# A nanobody against a BrnT family toxin

The target was a BrnT family toxin from Cytophagales.

Target sequence: MAEFQWDSANIKHVIQDYPERANTTEEVESLFDDPKFNPLPDRVDSRGEQQYSGVGRSNQNRLLFVAFSVRNGQIRPISCRPAGRKARDSYAQDQEKTD

Starting nanobody, numbered sequentially along the chain: QVQLVESGGGLVQAGGSLRLSCAASGSIFNILSAGWYRQAPGKERELVAAIDSGGRILYADSVKGRFTISRDNAKNTVYLQMNSLKPEDTAVYYCNFLDRQQIPRYVLYLTYWGKGTPVTVSS

This is the structural model for those sequences.
């Protein structure tokens, strides 16, 4: 299992600020266990921290878009939302290419 | 300990070409994604191109049609072919790998940066 960094700041931004998304820490974490999860580099923020984003299938069978960083081998989620149509189509295409 | 080494930079005239390479030394398990970034003096580091393990590719709008990213998983190497170079492409180019290591009972997400390779495009 991967290790995650959660504190009051990212719990606020990922979970609490968007109650309509029904995110939980457990569901967000489950995205990183999806063998089809293929994140790409997104941006380097103003502090030099590399951010990544990707689409995964959660343990609740939702396709979710997640932005995150990596700190000391731990995953720090930044945002999470339902995947848009283009991202869902791209995810389905990648599933057909897997083994 | 994994180290990324960029090569292939240098001085080139506008309209010319360069091919950058980024090779990992040490034990790297599986490159989940890789990216090329550039940083000109006084500017923020910006993404140039990225490629994931499934072959999905992204390019910055400023380089589309001129730059091509590719990867060789057997060599843990990522390439950036830069054609039709312009003076505004002048920057230090950095590579970044995201590695996902599965060990018994644990999964590690590790990110690596290279030291950078300077590219200068003269008019």
């Amino acid at each position: 299992m991967a290790e995650f960094q959660w504190d009051s700041a990212n719990i606020k931004h990922v979970i609490q600020d968007y109650p309509e998304r029904a995110n939980t820490t457990e569901e967000v974490e489950s995205l990183f266990d999806d063998p089809k999860f293929n994140p790409l580099p997104d941006r380097v923020d103003s502090r030099g921290e590399q951010q990544y984003s990707g689409v995964g299938r959660s343990n609740q069978n939702r396709l979710l878009f997640v932005a995150f960083s990596v700190r000391n081998g731990q995953i720090r989620p930044i945002s999470c939302r339902p995947a848009g149509r283009k991202a869902r189509d791209s995810y389905a295409q990648d599933q057909e290419k897997t083994d | 300990q994994v180290q990324l080494v960029e090569s292939g930079g240098g001085l080139v005239q506008a309209g010319g070409s360069l091919r950058l390479s980024c090779a990992a030394s040490g034990s790297i398990f599986n490159i989940l994604s890789a990216g090329w970034y550039r940083q000109a003096p006084g500017k923020e580091r910006e993404l140039v191109a990225a490629i994931d393990s499934g072959g999905r590719i992204l390019y910055a709008d400023s380089v589309k049609g001129r730059f091509t990213i590719s990867r060789d998983n057997a060599k843990n190497t990522v390439y950036l072919q830069m054609n039709s170079l312009k003076p505004e492409d002048t920057a230090v180019y950095y590579c970044n790998f995201l590695d996902r290591q599965q060990i018994p009972r644990y999964v590690l997400y590790l990110t690596y940066w290279g030291k950078g390779t300077p590219v200068t495009v003269s008019s």

All structures and outcomes here were computed, so they reflect predictions rather than measured affinities.

## CDR1, CDR3 and the target's strands

With glycine in place of the binder's Arg105 and alanine in place of Tyr109, the modelled complex seemed more loosely bound. Arg105 had made a backbone hydrogen bond with the target's Met1. Tyr109 had rested on the target's Phe32, Val70 and Ile75 and hydrogen-bonded to the Phe32 backbone. The variant could not be placed reliably. Alanine would leave that hydrophobic patch uncovered and glycine could loosen the loop, but neither swap was isolated.

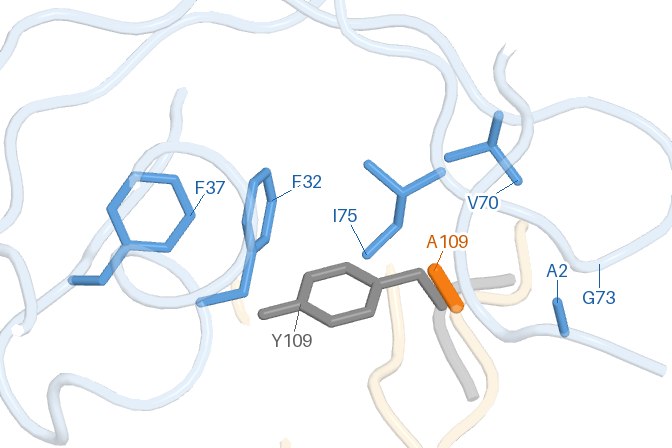
Alanine (orange) in place of the binder's Tyr109 (gray), with target residues including Phe32, Val70 and Ile75 in blue. The close-ups each come from a single predicted structure, whose polar contacts are dashed; the text goes by what most predictions agree on, which may be fewer bonds.

Carrying aspartate in place of Arg56 and arginine in place of Asn96, the binder was impaired in predicted binding, and its position became uncertain. Arg56 had lain against the target's Leu40, hydrogen-bonded to Ser90 and formed a salt bridge with Asp94. Asn96 had touched the target's Gln50 and hydrogen-bonded to Tyr52. Charge repulsion at the first site or crowding at the second could have been responsible.

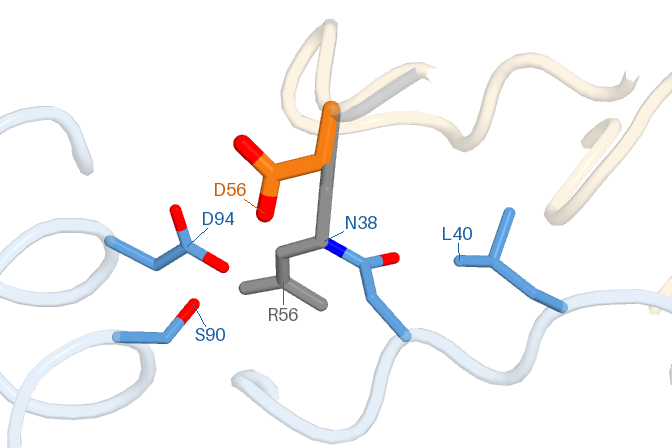
Aspartate in place of Arg56, laid onto the earlier design's pose, near the target's Leu40, Ser90 and Asp94.

Valine in place of Tyr109, on its own, made for a worse binder in the prediction, again without a dependable pose. Valine is hydrophobic, but it lacks the ring and hydroxyl of tyrosine, and was probably too short to span the target's Phe32, Val70 and Ile75.

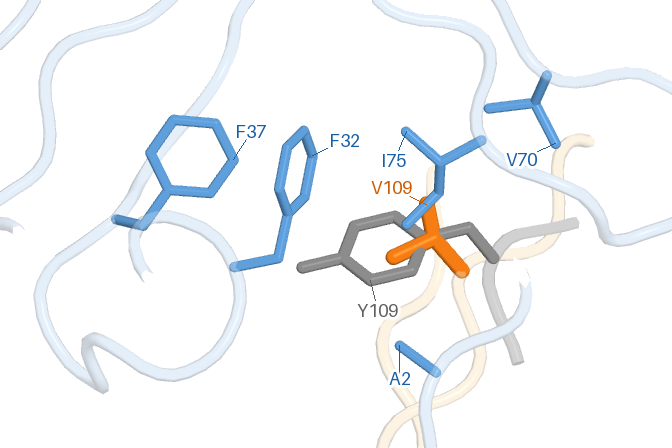
Valine in place of Tyr109, beside the target's Phe32, Val70 and Ile75.

With phenylalanine in place of Leu32 and arginine in place of Gly35, predicted affinity fell. Leu32 had packed against the target's Pro39, while Gly35 had only grazed Pro41. Both swaps added bulk near these rigid prolines and may have crowded them, although the model settled on no arrangement that could show this.

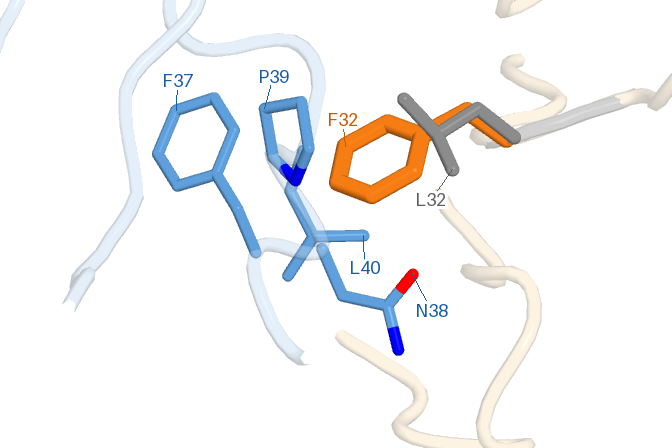
Phenylalanine in place of Leu32, laid onto the earlier design's pose, near the target's Asn38, Pro39 and Leu40.

When tyrosine stood in place of Val107 and isoleucine in place of Tyr109, predicted binding deteriorated and no trustworthy pose emerged. Val107 had paired its backbone with the target's Met1 and touched Ala2. An aromatic ring at 107 apparently did not make up for the one removed at 109, and the starting sequence remained the best design so far.

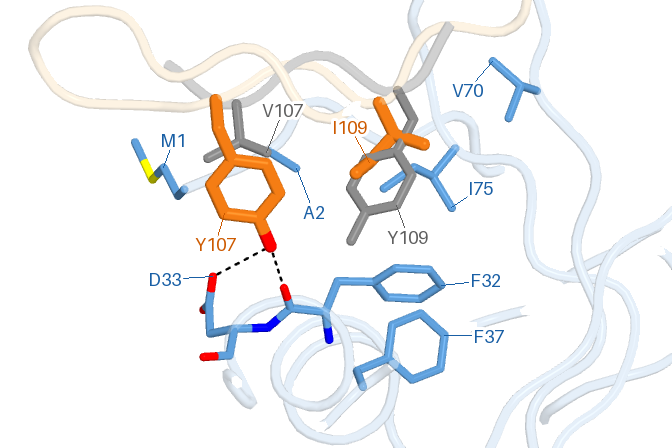
Tyrosine in place of Val107 and isoleucine in place of Tyr109, near the target's Met1, Ala2, Phe32 and Ile75.

## CDR2 and the target's loops

With asparagine in place of Asp52 and tyrosine in place of Leu110, the modelled complex seemed far more tightly bound. Asp52 had packed on the target's Asn38 and Leu40, but its negative charge lay close to Asp94. Asparagine kept the packing, removed that charge and hydrogen-bonded to the Asn38 backbone. Tyr110 settled against the target's Gly73, which leucine had scarcely reached.

Elsewhere, the binder's Tyr109 left the target's Phe32 and gained a backbone hydrogen bond with Gly73, while the binder's Leu32 reached the target's Lys97. Relief of repulsion and closer CDR3 packing may both have helped. The two swaps were carried forward.

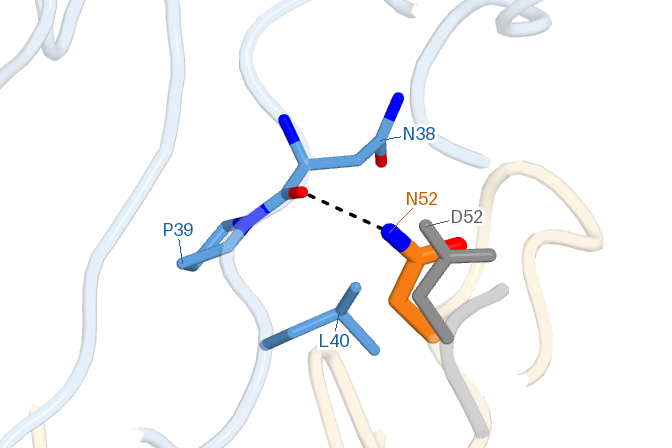
Asparagine in place of Asp52, beside the target's Asn38, Pro39 and Leu40.

Carrying aspartate in place of Arg56 and alanine in place of Leu108, the binder was greatly impaired in predicted binding relative to the new best design. Asp56 gave up arginine's contacts with the target's Leu40 and Ser90 and brought a like charge near Asp94. Ala108 lost leucine's hold on the target's Gly73. Either loss could have mattered, though both Asp56 variants were consistent with this site disfavoring an acid.

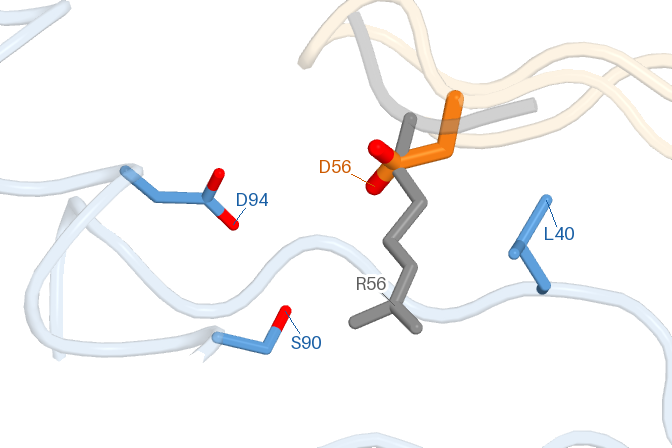
Aspartate in place of Arg56, near the target's Leu40, Ser90 and Asp94.

Isoleucine in place of Val107 made for a worse binder in the model. It still touched the target's Ala2, but lost both the packing and the backbone hydrogen bond with Met1. The binder's neighboring Leu108 also came away from the target's Gly73. The slightly larger side chain may have shifted the loop enough to disturb its backbone pairing.

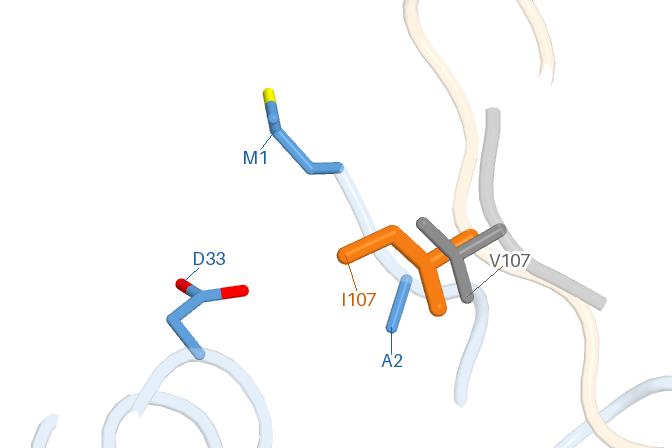
Isoleucine in place of Val107, near the target's Met1, Ala2 and Asp33.

With glutamine in place of Asn52, predicted affinity fell sharply. Glutamine still packed on the target's Asn38 and Leu40, but the hydrogen bond to the Asn38 backbone disappeared, and contacts shifted elsewhere. Since both residues carry an amide, the extra methylene probably put that group out of position.

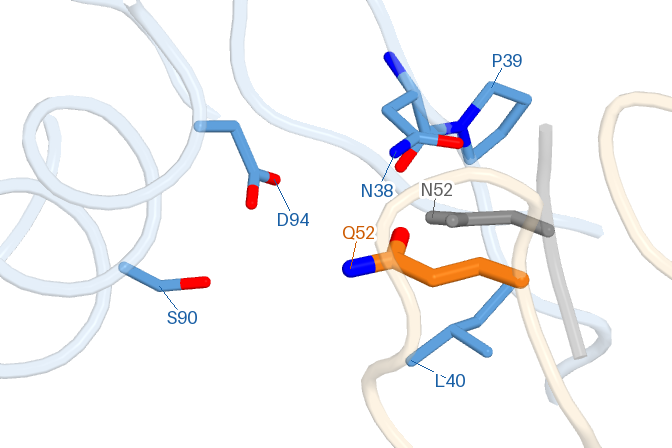
Glutamine in place of Asn52, near the target's Asn38, Leu40 and Asp94.

When tryptophan stood in place of Gly54 and aspartate in place of Tyr106, predicted binding deteriorated greatly. Both original residues had made only glancing contact. Trp54 now packed on the target's Lys36, Asn38 and Asp94, and Asp106 hydrogen-bonded to the backbone of Met1 and Ala2. However, the binder's Val107 lost its own pairing with Met1, so the new contacts may have come at the expense of a better arrangement.

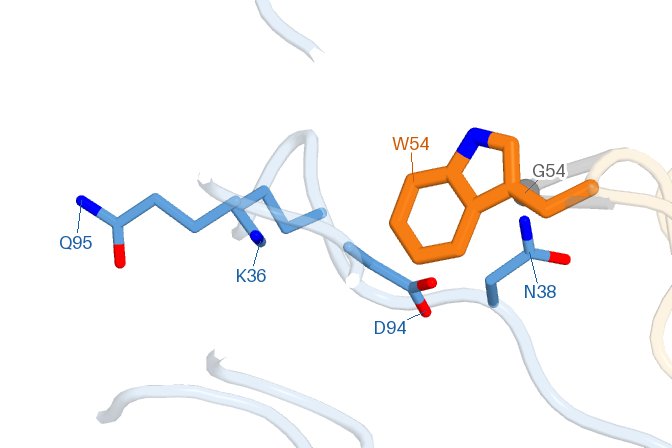
Tryptophan in place of Gly54, near the target's Lys36, Asn38 and Asp94.

## Around the target's Tyr52, Ile75 and N terminus

With arginine in place of Ser33 and isoleucine in place of Leu98, the modelled complex seemed far more loosely bound, and its geometry was unresolved. Ser33 had sat against the target's Pro41, and Leu98 against Tyr52 and Phe68. Arginine may have been too large for the first site, or isoleucine wrongly branched for the second.

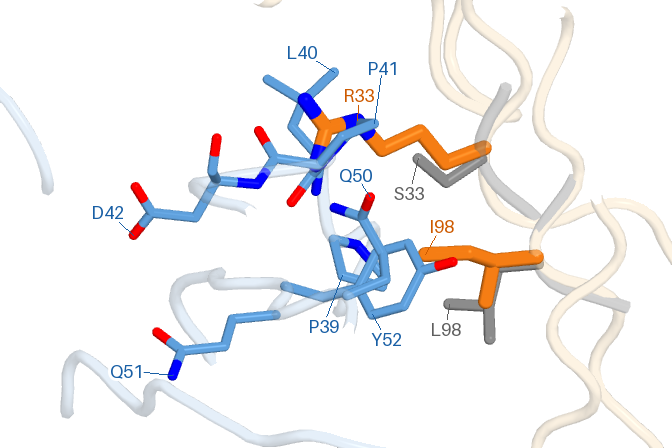
Isoleucine in place of Leu98 and arginine in place of Ser33, laid onto the earlier design's pose, near the target's Pro39, Pro41 and Tyr52.

Carrying lysine in place of Tyr109, the binder was severely impaired in predicted binding. Lysine still touched the target's Ile75, but lost Val70 and the backbone hydrogen bond with Gly73. Together with the alanine, valine and isoleucine variants, this suggested that the patch needed a broad ring, which a flexible, charged chain could not replace.

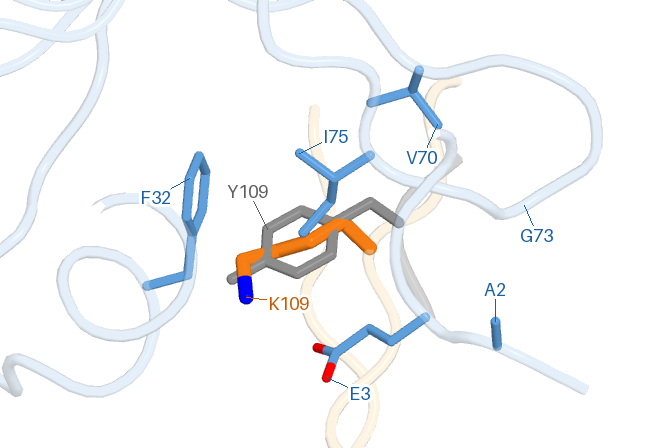
Lysine in place of Tyr109, near the target's Val70, Gly73 and Ile75.

Glutamate in place of Leu32 and methionine in place of Val107 made for an essentially unchanged binder in the prediction. Glu32 stayed on the target's Pro39 and turned the contact with Lys97 into a salt bridge. Met107 no longer packed on the target's Met1, but kept the backbone pairing with it and extended that pairing to Glu3. Meanwhile, the binder's Arg100 came close to the like-charged Lys97 of the target. Gains and costs may have cancelled, and neither swap was kept.

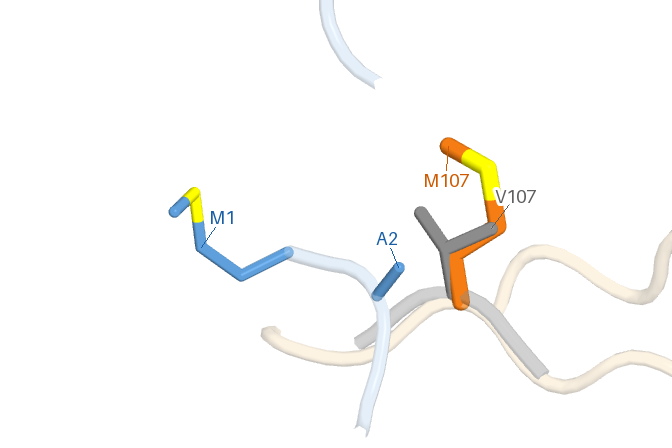
Methionine in place of Val107, beside the target's Met1 and Ala2.

With serine in place of Thr111, predicted affinity rose. Both residues packed on the target's Tyr52 and hydrogen-bonded to it, so the contacts did not explain the gain. Ser111 joined Asn52 and Tyr110 in the best design so far.

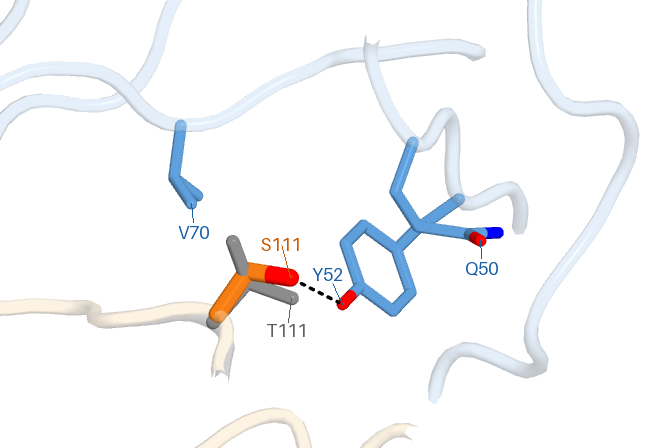
Serine in place of Thr111, near the target's Gln50, Tyr52 and Val70.

## The target's Leu40 and its acidic residues

When isoleucine stood in place of Leu58 and lysine in place of Tyr109, predicted binding deteriorated greatly. Leu58 had packed on the target's Leu40, whereas isoleucine only brushed Pro41. Lys109 lost the target's Val70 and Ile75 and barely reached Gly73. Lysine had already been damaging alone, so this variant said little about Ile58.

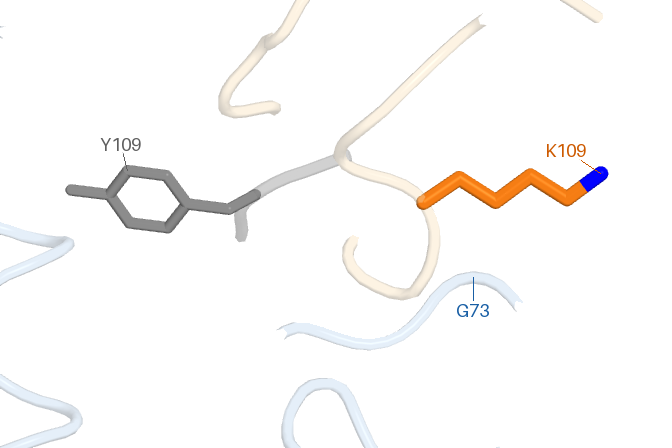
Lysine in place of Tyr109, with the old binder laid onto the new pose, near the target's Gly73.

With serine in place of Ala50 and tryptophan in place of Arg56, the modelled complex seemed far more loosely bound. Ser50 touched the target's Pro41 as alanine had. Trp56 still packed on the target's Ser90, but lost the hydrogen bonds to it, the contact with Leu40 and the salt bridge with Asp94. These losses made tryptophan the likelier cause, though a cost from serine could not be excluded.

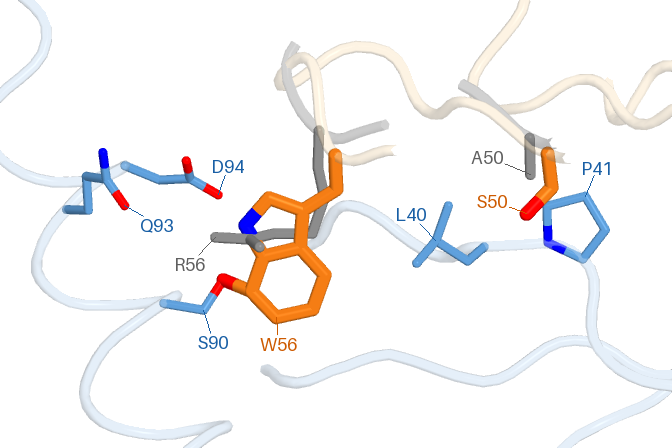
Tryptophan in place of Arg56 and serine in place of Ala50, near the target's Leu40, Pro41, Ser90 and Asp94.

Carrying isoleucine in place of Leu58 and arginine in place of Tyr106, the binder was improved in predicted binding. This time Ile58 preserved the packing on the target's Leu40. Tyr106 had simply rested against the target's Glu3, whereas arginine formed a salt bridge with it, although the binder's Arg105 lost its backbone hydrogen bond with Met1. The new charge pair was a plausible source of the gain, but it was never tested alone. Both swaps were kept.

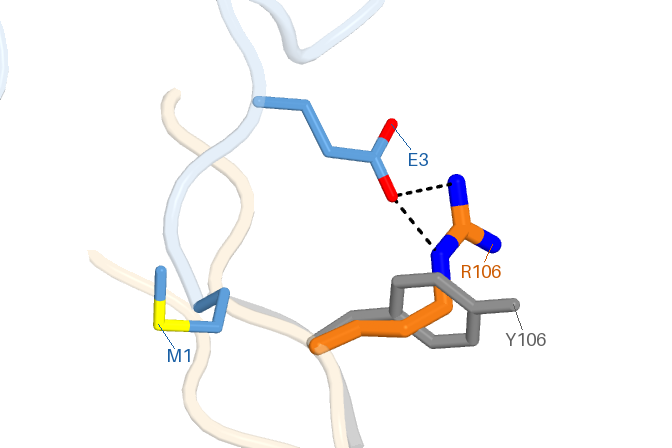
Arginine in place of Tyr106, near the target's Met1 and Glu3.

## What the target wants from a binder

The best design overall carried Asn52, Ile58, Arg106, Tyr110 and Ser111. Its interface was modelled with confidence, and its predicted binding was far better than that of the starting nanobody.

Final sequence: QVQLVESGGGLVQAGGSLRLSCAASGSIFNILSAGWYRQAPGKERELVAAINSGGRIIYADSVKGRFTISRDNAKNTVYLQMNSLKPEDTAVYYCNFLDRQQIPRRVLYYSYWGKGTPVTVSS

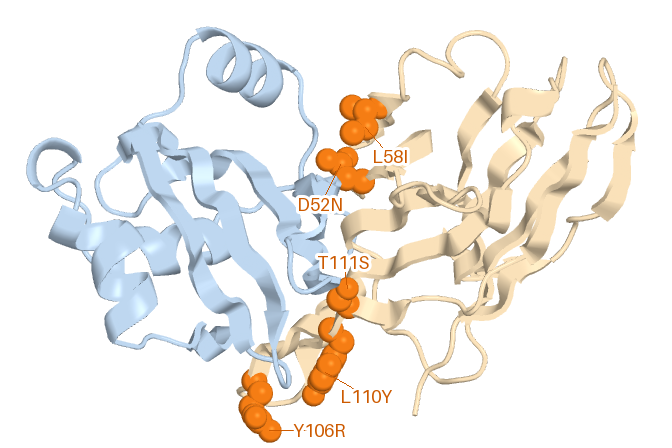
The final complex, with the target in pale blue, the binder in pale orange and side chains that differ from the start as orange spheres.

In CDR2, the predictions favored a short, neutral amide at position 52 to reach the target's Asn38 backbone, arginine at 56 to pair with Asp94, and an aliphatic side chain at 58 over Leu40.

In CDR3, they favored tyrosine at 109 across the target's Val70 and Ile75, and a residue at 107, such as valine, that preserved the backbone pairing with Met1. Serine was preferred to threonine at 111, beside the target's Tyr52. The favored combination also placed arginine at 106 opposite the target's Glu3, Leu108 and Tyr110 against its Gly73, and Leu98 against its Tyr52 and Phe68.

The predictions argued against acidic residues facing the target's Asp94, glutamine at 52, isoleucine at 107, and aliphatic or charged replacements for Tyr109. With less certainty, because those swaps came in pairs, they also disfavored bulky side chains at the binder's small positions 33, 35 and 54.